Student: The target is the SPOR domain-containing protein from Azospirillum cavernae: MVYSVAVGRFLIESRAGALSSAVAAKGFTPVVVVADPPDATGWLTVTLGPQEDATHAKRLAKEAEAQGFDTWMVSWLPP

The starting antibody Fv, numbered sequentially along each chain, is: VH: EVQLVESGGGLVQPGGSLKLSCAASGFTFSDYAMHWVRQASGKGLEWVGRINSKKYNYATAYAASMRGRLTISRDDSKNTAFLQMNSLKSDDTAMYYCVIDGGGTLSQWGQGTLVTVSS VL: DIVMTQSPLSLSVTPGEPASISCRSSQSLLFKNTNLNLEWYLQKPGQSPQPLIYLVSYRASGVPDRFSGSGSGTDFTLKIIRVEAEDAGTYYCMQTYQEPSTFGQGTRLEIK

Co-folded model of the target and the binder:
């Protein structure tokens, strides 16, 4: 089980890009945009790099919130 | 300098078709989604649809009232976006803008091309 | 479709005075606590629209700091601290929460 901290979800690609730049500017790397479905016909979710440890992911979320970003947790099985 | 030049507008009868073009220059066209937005004379703005960049597989979306009558496409080798409109109605009369989706906004708008649907 | 309702529809302001424009959506634009899905555009007379605000509160490139965006959920506000003559035009909010994206009906700002 892998955990990611999501900071925004968009249908429009440059909005995902803009938020990615904003979180990267605060030192959050890597920033990963996840397309669902994978062919990008739907949602683009901006996430802060995957963590295998939920406790580390929760700490990362609190760090992002302290910098003014709203967050939620996403979990998934690695391929 | 970034430029967008729309063309292909004109007078058409109800039920007719038009294909609008948007010639782009001054930026890496294939990196950006492109939108079409229209504005009837003296009225507000109405989003028509968009086509994503190559990175996001050129995925399209359309306003619900326009689905089935429109096709948005692009040719990155020619730096050109297109809006094919079919079965035109009088209420499709408007200025049509092509727009760059950049930097988190509808960042650059062309000057528009006028479509008039009238008998 | 999400309906965006602006108020006032028209407003006349003395240079140097503040202006405030409201935008209300027919449904919440929040997703999972995130408040990111509203933008503001200005169309000056005879011109194509230009961006002002994105992600609710970020100023677009080149936009003076007298412009600010705020709000959450269904209620959003554009404020101009001290209106200048070049601010005249029609202001539109736009939601990006779902497709089709939709604009408000516009607010015409005149300078006295």
């Amino acid at each position: 089980m892998v955990y990611s901290v999501a900071v925004g979800r968009f249908l429009i690609e440059s909005r995902a890009g803009a938020l990615s730049s904003a979180v990267a500017a605060k030192g959050f790397t890597p920033v990963v945009v996840v397309a669902d479905p994978p062919d990008a016909t739907g949602w683009l979710t901006v996430t802060l790099g995957p963590q295998e440890d939920a406790t580390h992911a929760k700490r990362l979320a609190k760090e992002a919130e302290a910098q003014g970003f709203d967050t939620w947790m996403v979990s998934w099985l690695p391929p | 300098e970034v430029q967008l030049v729309e063309s292909g507008g004109g007078l058409v009868q109800p039920g007719g078709s038009l294909k609008l073009s948007c010639a782009a220059s001054g930026f890496t066209f294939s990196d950006y989604a492109m939108h079409w937005v229209r504005q009837a004379s003296g009225k507000g703005l109405e989003w028509v649809g968009r086509i994503n960049s190559k990175k996001y597989n050129y995925a399209t979306a359309y306003a619900a009232s326009m689905r089935g009558r429109l096709t948005i496409s692009r040719d990155d080798s020619k730096n050109t976006a297109f809006l094919q409109m079919n079965s035109l109605k009088s209420d499709d009369t408007a200025m049509y803008y092509c727009v760059i989706d950049g930097g988190g906004t509808l960042s650059q708008w062309g000057q528009g091309t006028l479509v008039t649907v009238s008998s | 479709d999400i309906v965006m309702t602006q108020s006032p529809l028209s407003l006349s302001v003395t240079p140097g005075e503040p202006a405030s424009i409201s935008c209300r959506s027919s449904q919440s634009l929040l997703f999972k606590n995130t408040n990111l899905n509203l933008e503001w555009y200005l169309q000056k007379p005879g011109q194509s629209p230009q961006p002002l605000i994105y992600l609710v509160s970020y100023r677009a490139s080149g936009v003076p700091d007298r412009f600010s965006g705020s709000g959450s959920g269904t209620d959003f506000t554009l404020k101009i601290i001290r209106v200048e003559a070049e601010d005249a035009g029609t202001y539109y909010c736009m939601q990006t929460y779902q497709e089709p994206s939709t604009f408000g009906q516009g607010t015409r700002l005149e300078i006295k």

Tutor: Every structure and effect here is computed, and none is confirmed by experiment.

Student: Is there any binding benefit from light N35T with light E39Y?

Tutor: None, the pair is a large predicted liability. Light N35 only grazes target D70, but light E39 in CDR-L1 forms a salt bridge with target R15. The variant has no reliable pose, possibly because tyrosine cannot supply that negative charge.

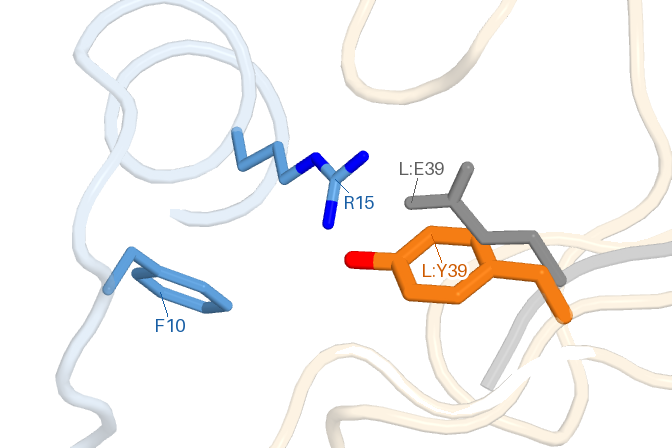
Light E39Y near target F10 and R15, with the old side chain gray, the new one orange and target residues blue. The close-ups each come from a single predicted structure, whose polar contacts are dashed; some don't hold up in repeat predictions, and the text doesn't count them.

Student: Would ordering heavy G104R with light F31L give me a better binder?

Tutor: No, a far worse one is predicted. The backbone of heavy G104 in CDR-H3 hydrogen-bonds to target S14 and R15, while light F31 rests against target R9 and W72. The variant cannot be placed confidently; arginine may crowd a spot suited to glycine.

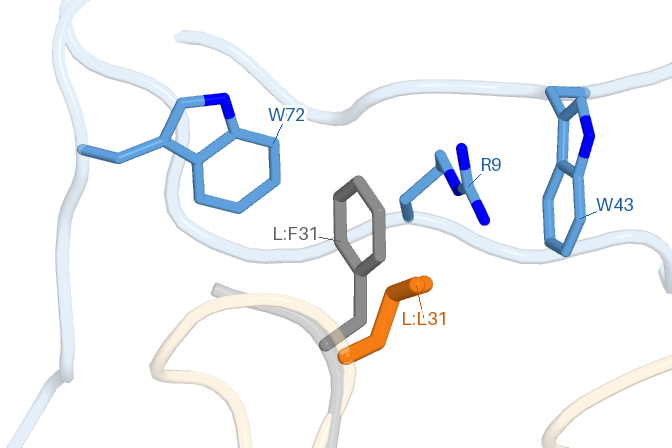
Light F31L, overlaid on the earlier pose, with target R9, W43 and W72.

Student: With heavy Y56F and heavy T105A, does the binder become less sticky?

Tutor: Yes, less sticky in the model. Heavy F56 in CDR-H2 keeps tyrosine's contacts with target E13, A40 and L44, and heavy 105 skims target S14 and R15 either way. However, heavy G104 loses its bond to target S14, perhaps because its neighbour changes.

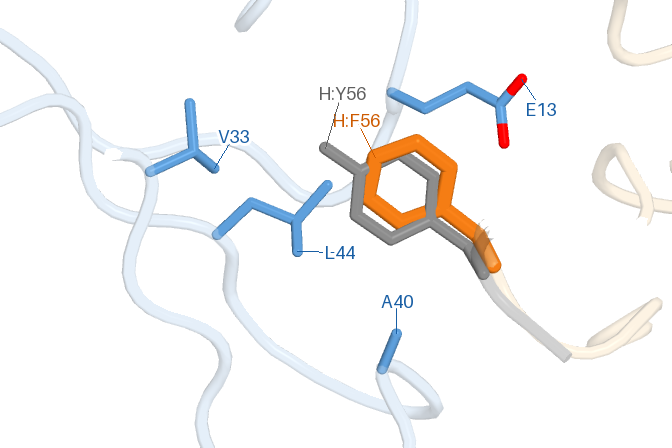
Heavy Y56F with target E13, V33, A40 and L44.

Student: If the current lead acquires light F31I and light N37S, which way does binding move?

Tutor: Downward, most likely. Light I31 keeps target R9 but trades W72 for W43, suggesting that an aromatic ring suits W72 better. Light 37 stays marginal, while heavy A33 and the heavy S53 backbone let go of target E13.

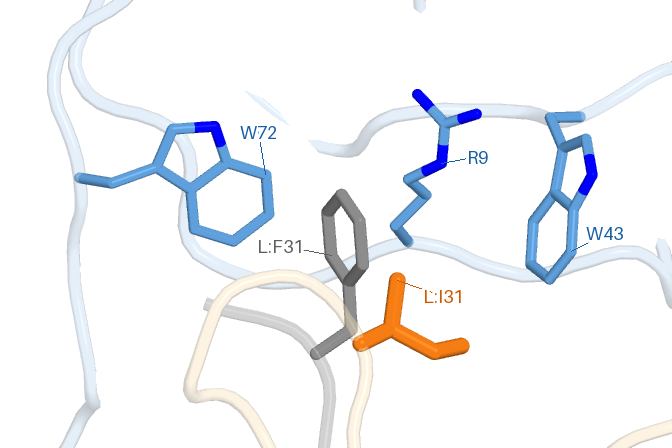
Light F31I with target R9, W43 and W72.

Student: How does light S101T affect recognition of the target?

Tutor: Predicted recognition is essentially the same. This CDR-L3 serine only brushes target I12, and threonine makes no lasting contact, so little seems to depend on it. The current lead stays.

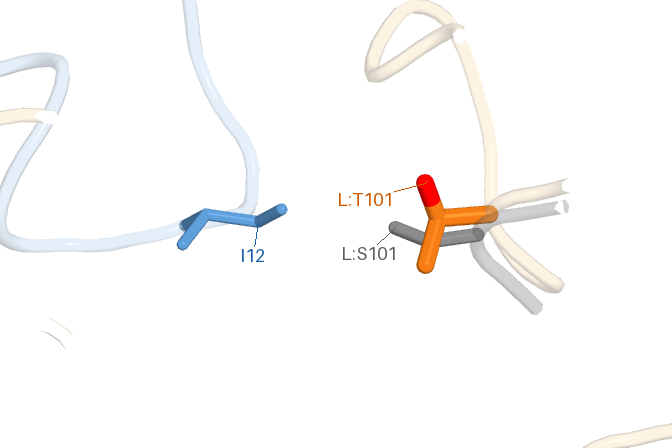
Light S101T with target I12.

Student: Does binding gain from light N35V with light L36I?

Tutor: No, it is expected to suffer badly. Light N35 is peripheral, but light L36 lies against target F10. No trustworthy pose emerges; two side chains branching close to the backbone might distort CDR-L1.

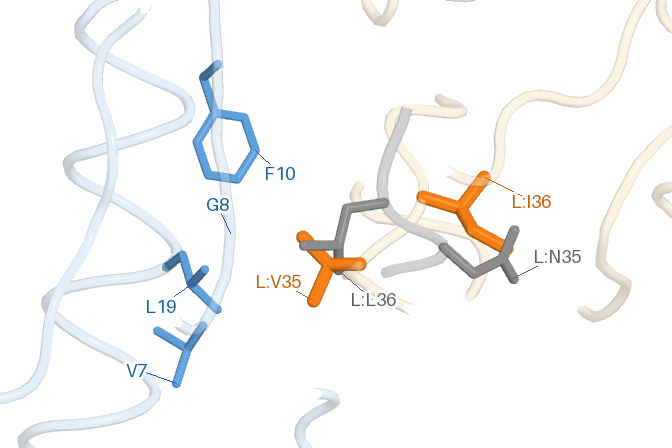
Light N35V and L36I with target V7, G8, F10 and L19.

Student: Would heavy D31S be a better binder to order?

Tutor: No, an equivalent one by prediction, so it is not kept. Aspartate and serine alike barely reach target E13 from CDR-H1, probably too distant for the charge to matter.

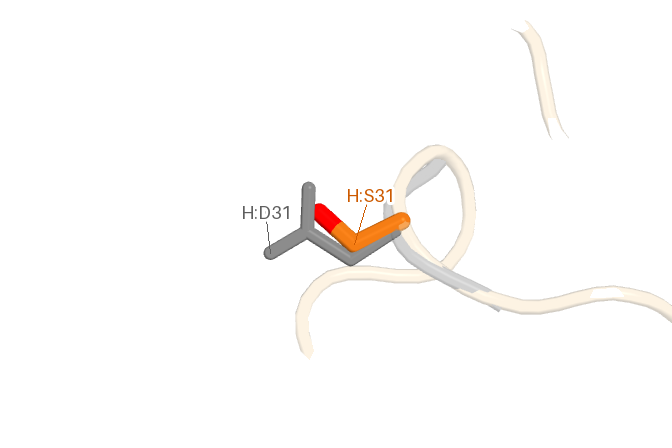
Heavy D31S, with no target residue near enough to draw.

Student: Do heavy G102N and light E39H make the binder less sticky?

Tutor: Yes, much less, the model suggests, and the pose becomes uncertain. Asparagine adds bulk where heavy G102 skirts target S14, and histidine removes the acid paired with target R15. Either could be responsible.

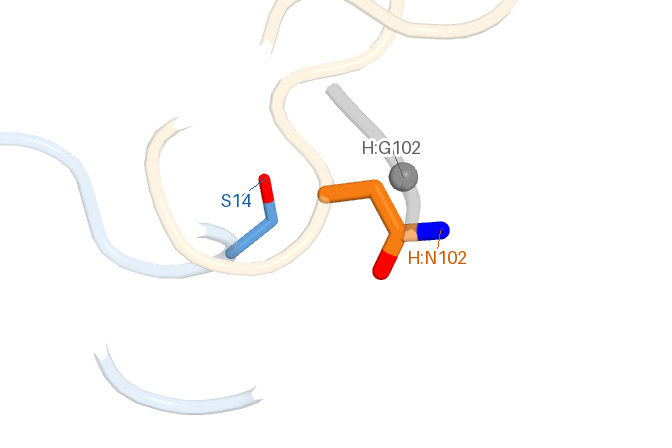
Heavy G102N, overlaid on the earlier pose, with target S14.

Student: Suppose the current lead takes heavy G104E and light F31D. Where does binding go?

Tutor: Most likely sharply down, with no dependable pose. Acids near target R15 and R9 sound attractive, but light D31 gives up the ring against target W72. Both charges have now fared poorly at heavy 104, hinting at limited room.

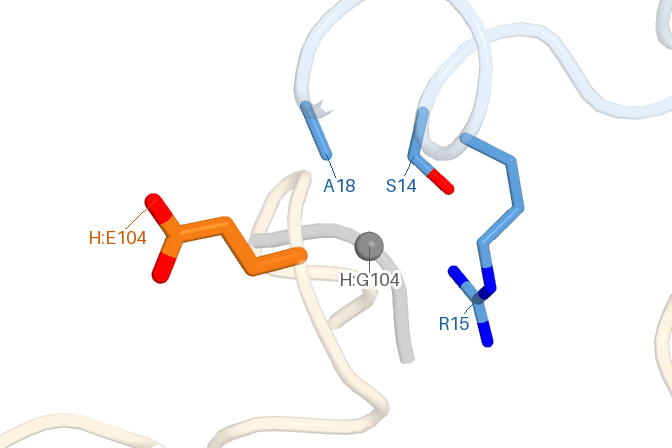
Heavy G104E with target S14, R15 and A18.

Student: What do heavy R50F and light E39Q do to recognition?

Tutor: It suffers greatly in the prediction, which settles on no pose. Heavy R50 in CDR-H2 hardly meets target L11. Glutamine keeps the shape of light E39 without its charge, again pointing to the bridge with target R15, though heavy F50 may contribute.

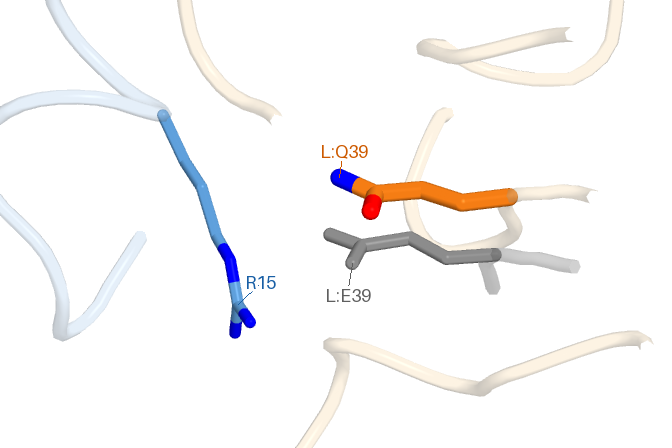
Light E39Q with target R15.

Student: Any benefit from light N35S with light Y97F?

Tutor: Yes, a predicted benefit, and this becomes the current lead. Light S35 has no stable contact, and light F97 grazes target L11 and W43 as tyrosine did. The gains lie elsewhere: heavy G104 bonds to the backbone of target S14, light N33 to that of T71, and light L36 reaches L19. The loops may settle better, but neither substitution can be credited alone.

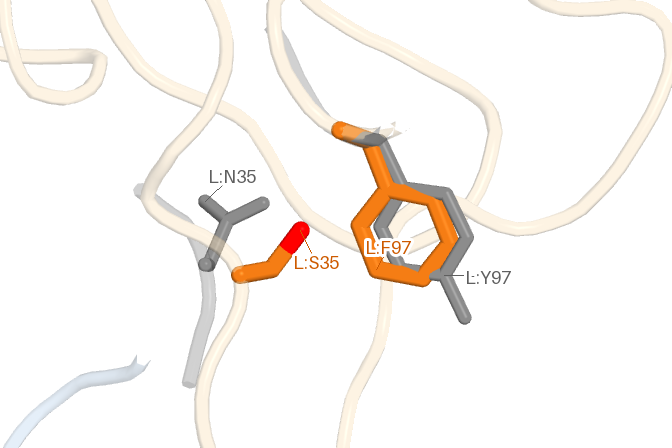
Light Y97F and N35S, with no target residue near enough to draw.

Student: Would ordering heavy G104E with light T34M improve on that?

Tutor: No, expect a far worse binder, without a credible pose. Light T34 sits against target D70 and W72, where methionine might fit poorly. Replacing heavy G104 is the recurring suspect, since its backbone lies so close to target S14 and R15.

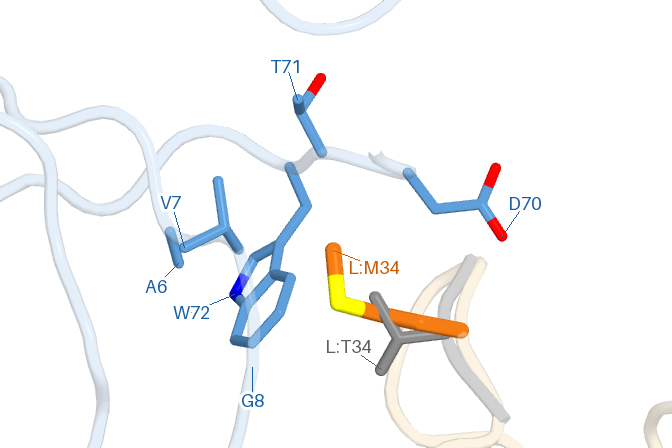
Light T34M with target A6, V7, G8, D70, T71 and W72.

Student: Is the heavy N52R variant less sticky?

Tutor: No, it is predicted to be stickier, and becomes the current lead. Asparagine in CDR-H2 merely brushes target E13 and A40. Arginine hydrogen-bonds to the backbone of target L11, A40 and G42 and leans on L44, so its reach and hydrogen-bond donors probably suit these loops.

The pose shifts too. Heavy R50 gains a bond to the backbone of target T41, and heavy D101 to that of E13. The losses include heavy D101's salt bridge with target R15 and heavy N57's bond to target D39.

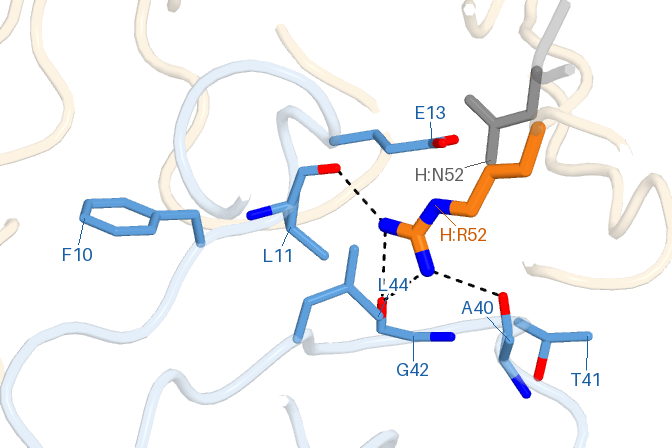
Heavy N52R with target F10, L11, E13, A40, T41, G42 and L44.

Student: If the current lead gains heavy D101E and light E39T, which way does binding move?

Tutor: Steeply downward, most likely, leaving no convincing pose. Heavy D101 in CDR-H3 hydrogen-bonds to target E13 and S14, where glutamate may be too long, and threonine removes the remaining salt bridge to target R15.

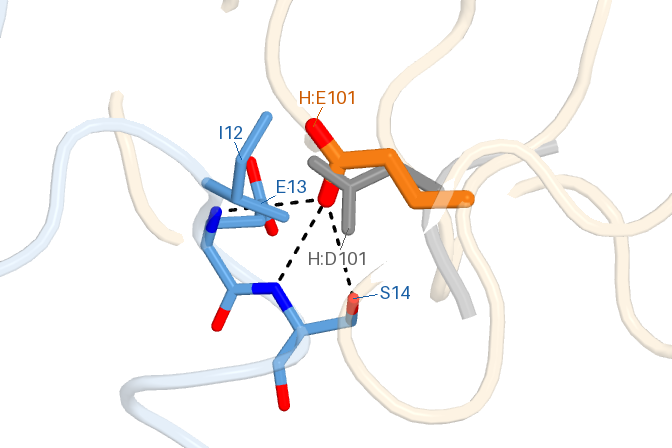
Heavy D101E with target I12, E13 and S14.

Student: How is recognition affected by heavy G102S with heavy L106I?

Tutor: Modelled recognition suffers severely. Heavy 102 loses its backbone bond to target S14, and heavy 106 goes from grazing target I12 to grazing R15. Heavy G104 also loses target S14, and heavy R50 loses T41. Even serine may disturb this glycine-rich turn, though isoleucine could share the blame.

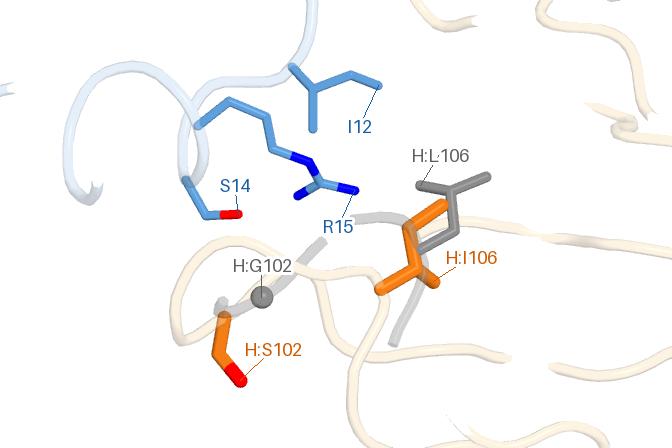
Heavy G102S and L106I with target I12, S14 and R15.

Student: Is there a benefit from light F31Y with light T34K?

Tutor: No benefit and no harm is predicted, so neither is kept. Light Y31 preserves the ring against target R9 and W72. Light K34 gains a salt bridge with target D70 but loses W72, and these may cancel.

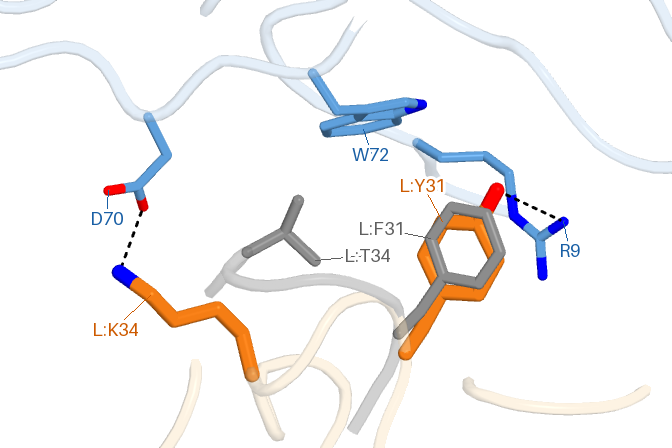
Light F31Y and T34K with target R9, D70 and W72.

Student: Would light K32N with light Y54W be a better binder to order?

Tutor: No, a comparable one in the model, and the current lead stands. Light N32 contacts target W72 as lysine does. Tryptophan at framework position light 54 lies more fully against target R15, but the added contact brings no evident gain.

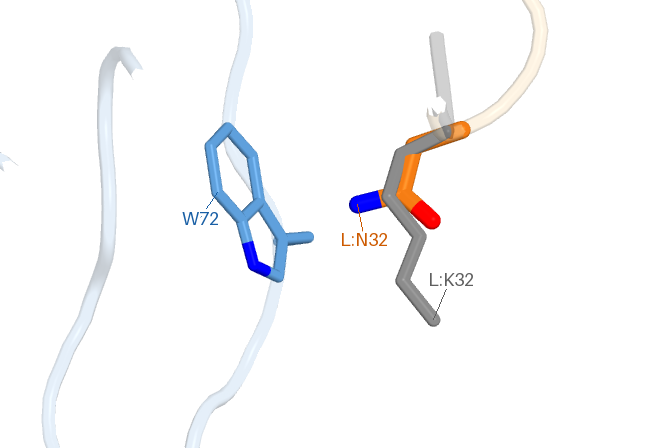
Light K32N with target W72.

Student: With light T34Y and light T96V, does stickiness fall?

Tutor: Yes, it is predicted to fall. Light Y34 keeps target D70 but loses W72. Light V96 in CDR-L3 still touches target I12, yet lacks the hydroxyl that bonds to R15. Since light K34 also gives up W72 in a neutral variant, the hydroxyl may matter more, though lysine has a salt bridge to compensate.

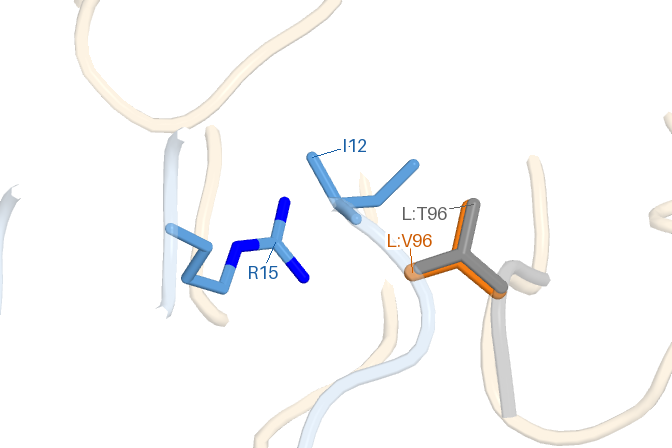
Light T96V with target I12 and R15.

Student: Which design comes out best overall?

Tutor: The one carrying light N35S, light Y97F and heavy N52R, predicted to bind far better than the start. In its confidently modelled interface, light S35 also hydrogen-bonds to target D70. Its sequence is: VH: EVQLVESGGGLVQPGGSLKLSCAASGFTFSDYAMHWVRQASGKGLEWVGRIRSKKYNYATAYAASMRGRLTISRDDSKNTAFLQMNSLKSDDTAMYYCVIDGGGTLSQWGQGTLVTVSS VL: DIVMTQSPLSLSVTPGEPASISCRSSQSLLFKNTSLNLEWYLQKPGQSPQPLIYLVSYRASGVPDRFSGSGSGTDFTLKIIRVEAEDAGTYYCMQTFQEPSTFGQGTRLEIK

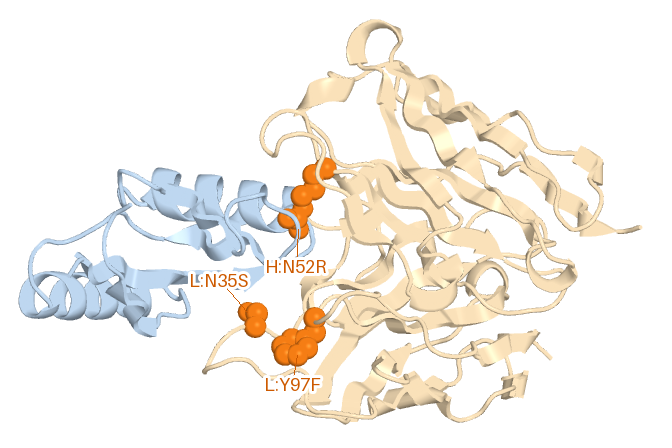
The whole final complex, target pale blue and binder pale orange, with side chains that differ from the start as orange spheres.

Student: What does this target want from a binder?

Tutor: The predictions favor arginine at heavy 52 to reach the backbone of target L11, A40 and G42, the only gain traced to a single substitution. At the helix bearing target E13, S14 and R15, they favor heavy S53 and D101 as hydrogen-bond partners, glycines at heavy 102 and 104, an acid at light 39 and a hydroxyl at light 96. They also favor an aromatic ring at light 31 against target R9 and W72, tyrosine at heavy 56 by target L44, and light S35 together with F97.

They argue against neutralizing light E39, adding side chains to those glycines, or putting branched residues at light 35 and 36. These warnings rest on paired substitutions, so the blame on any one position remains an inference.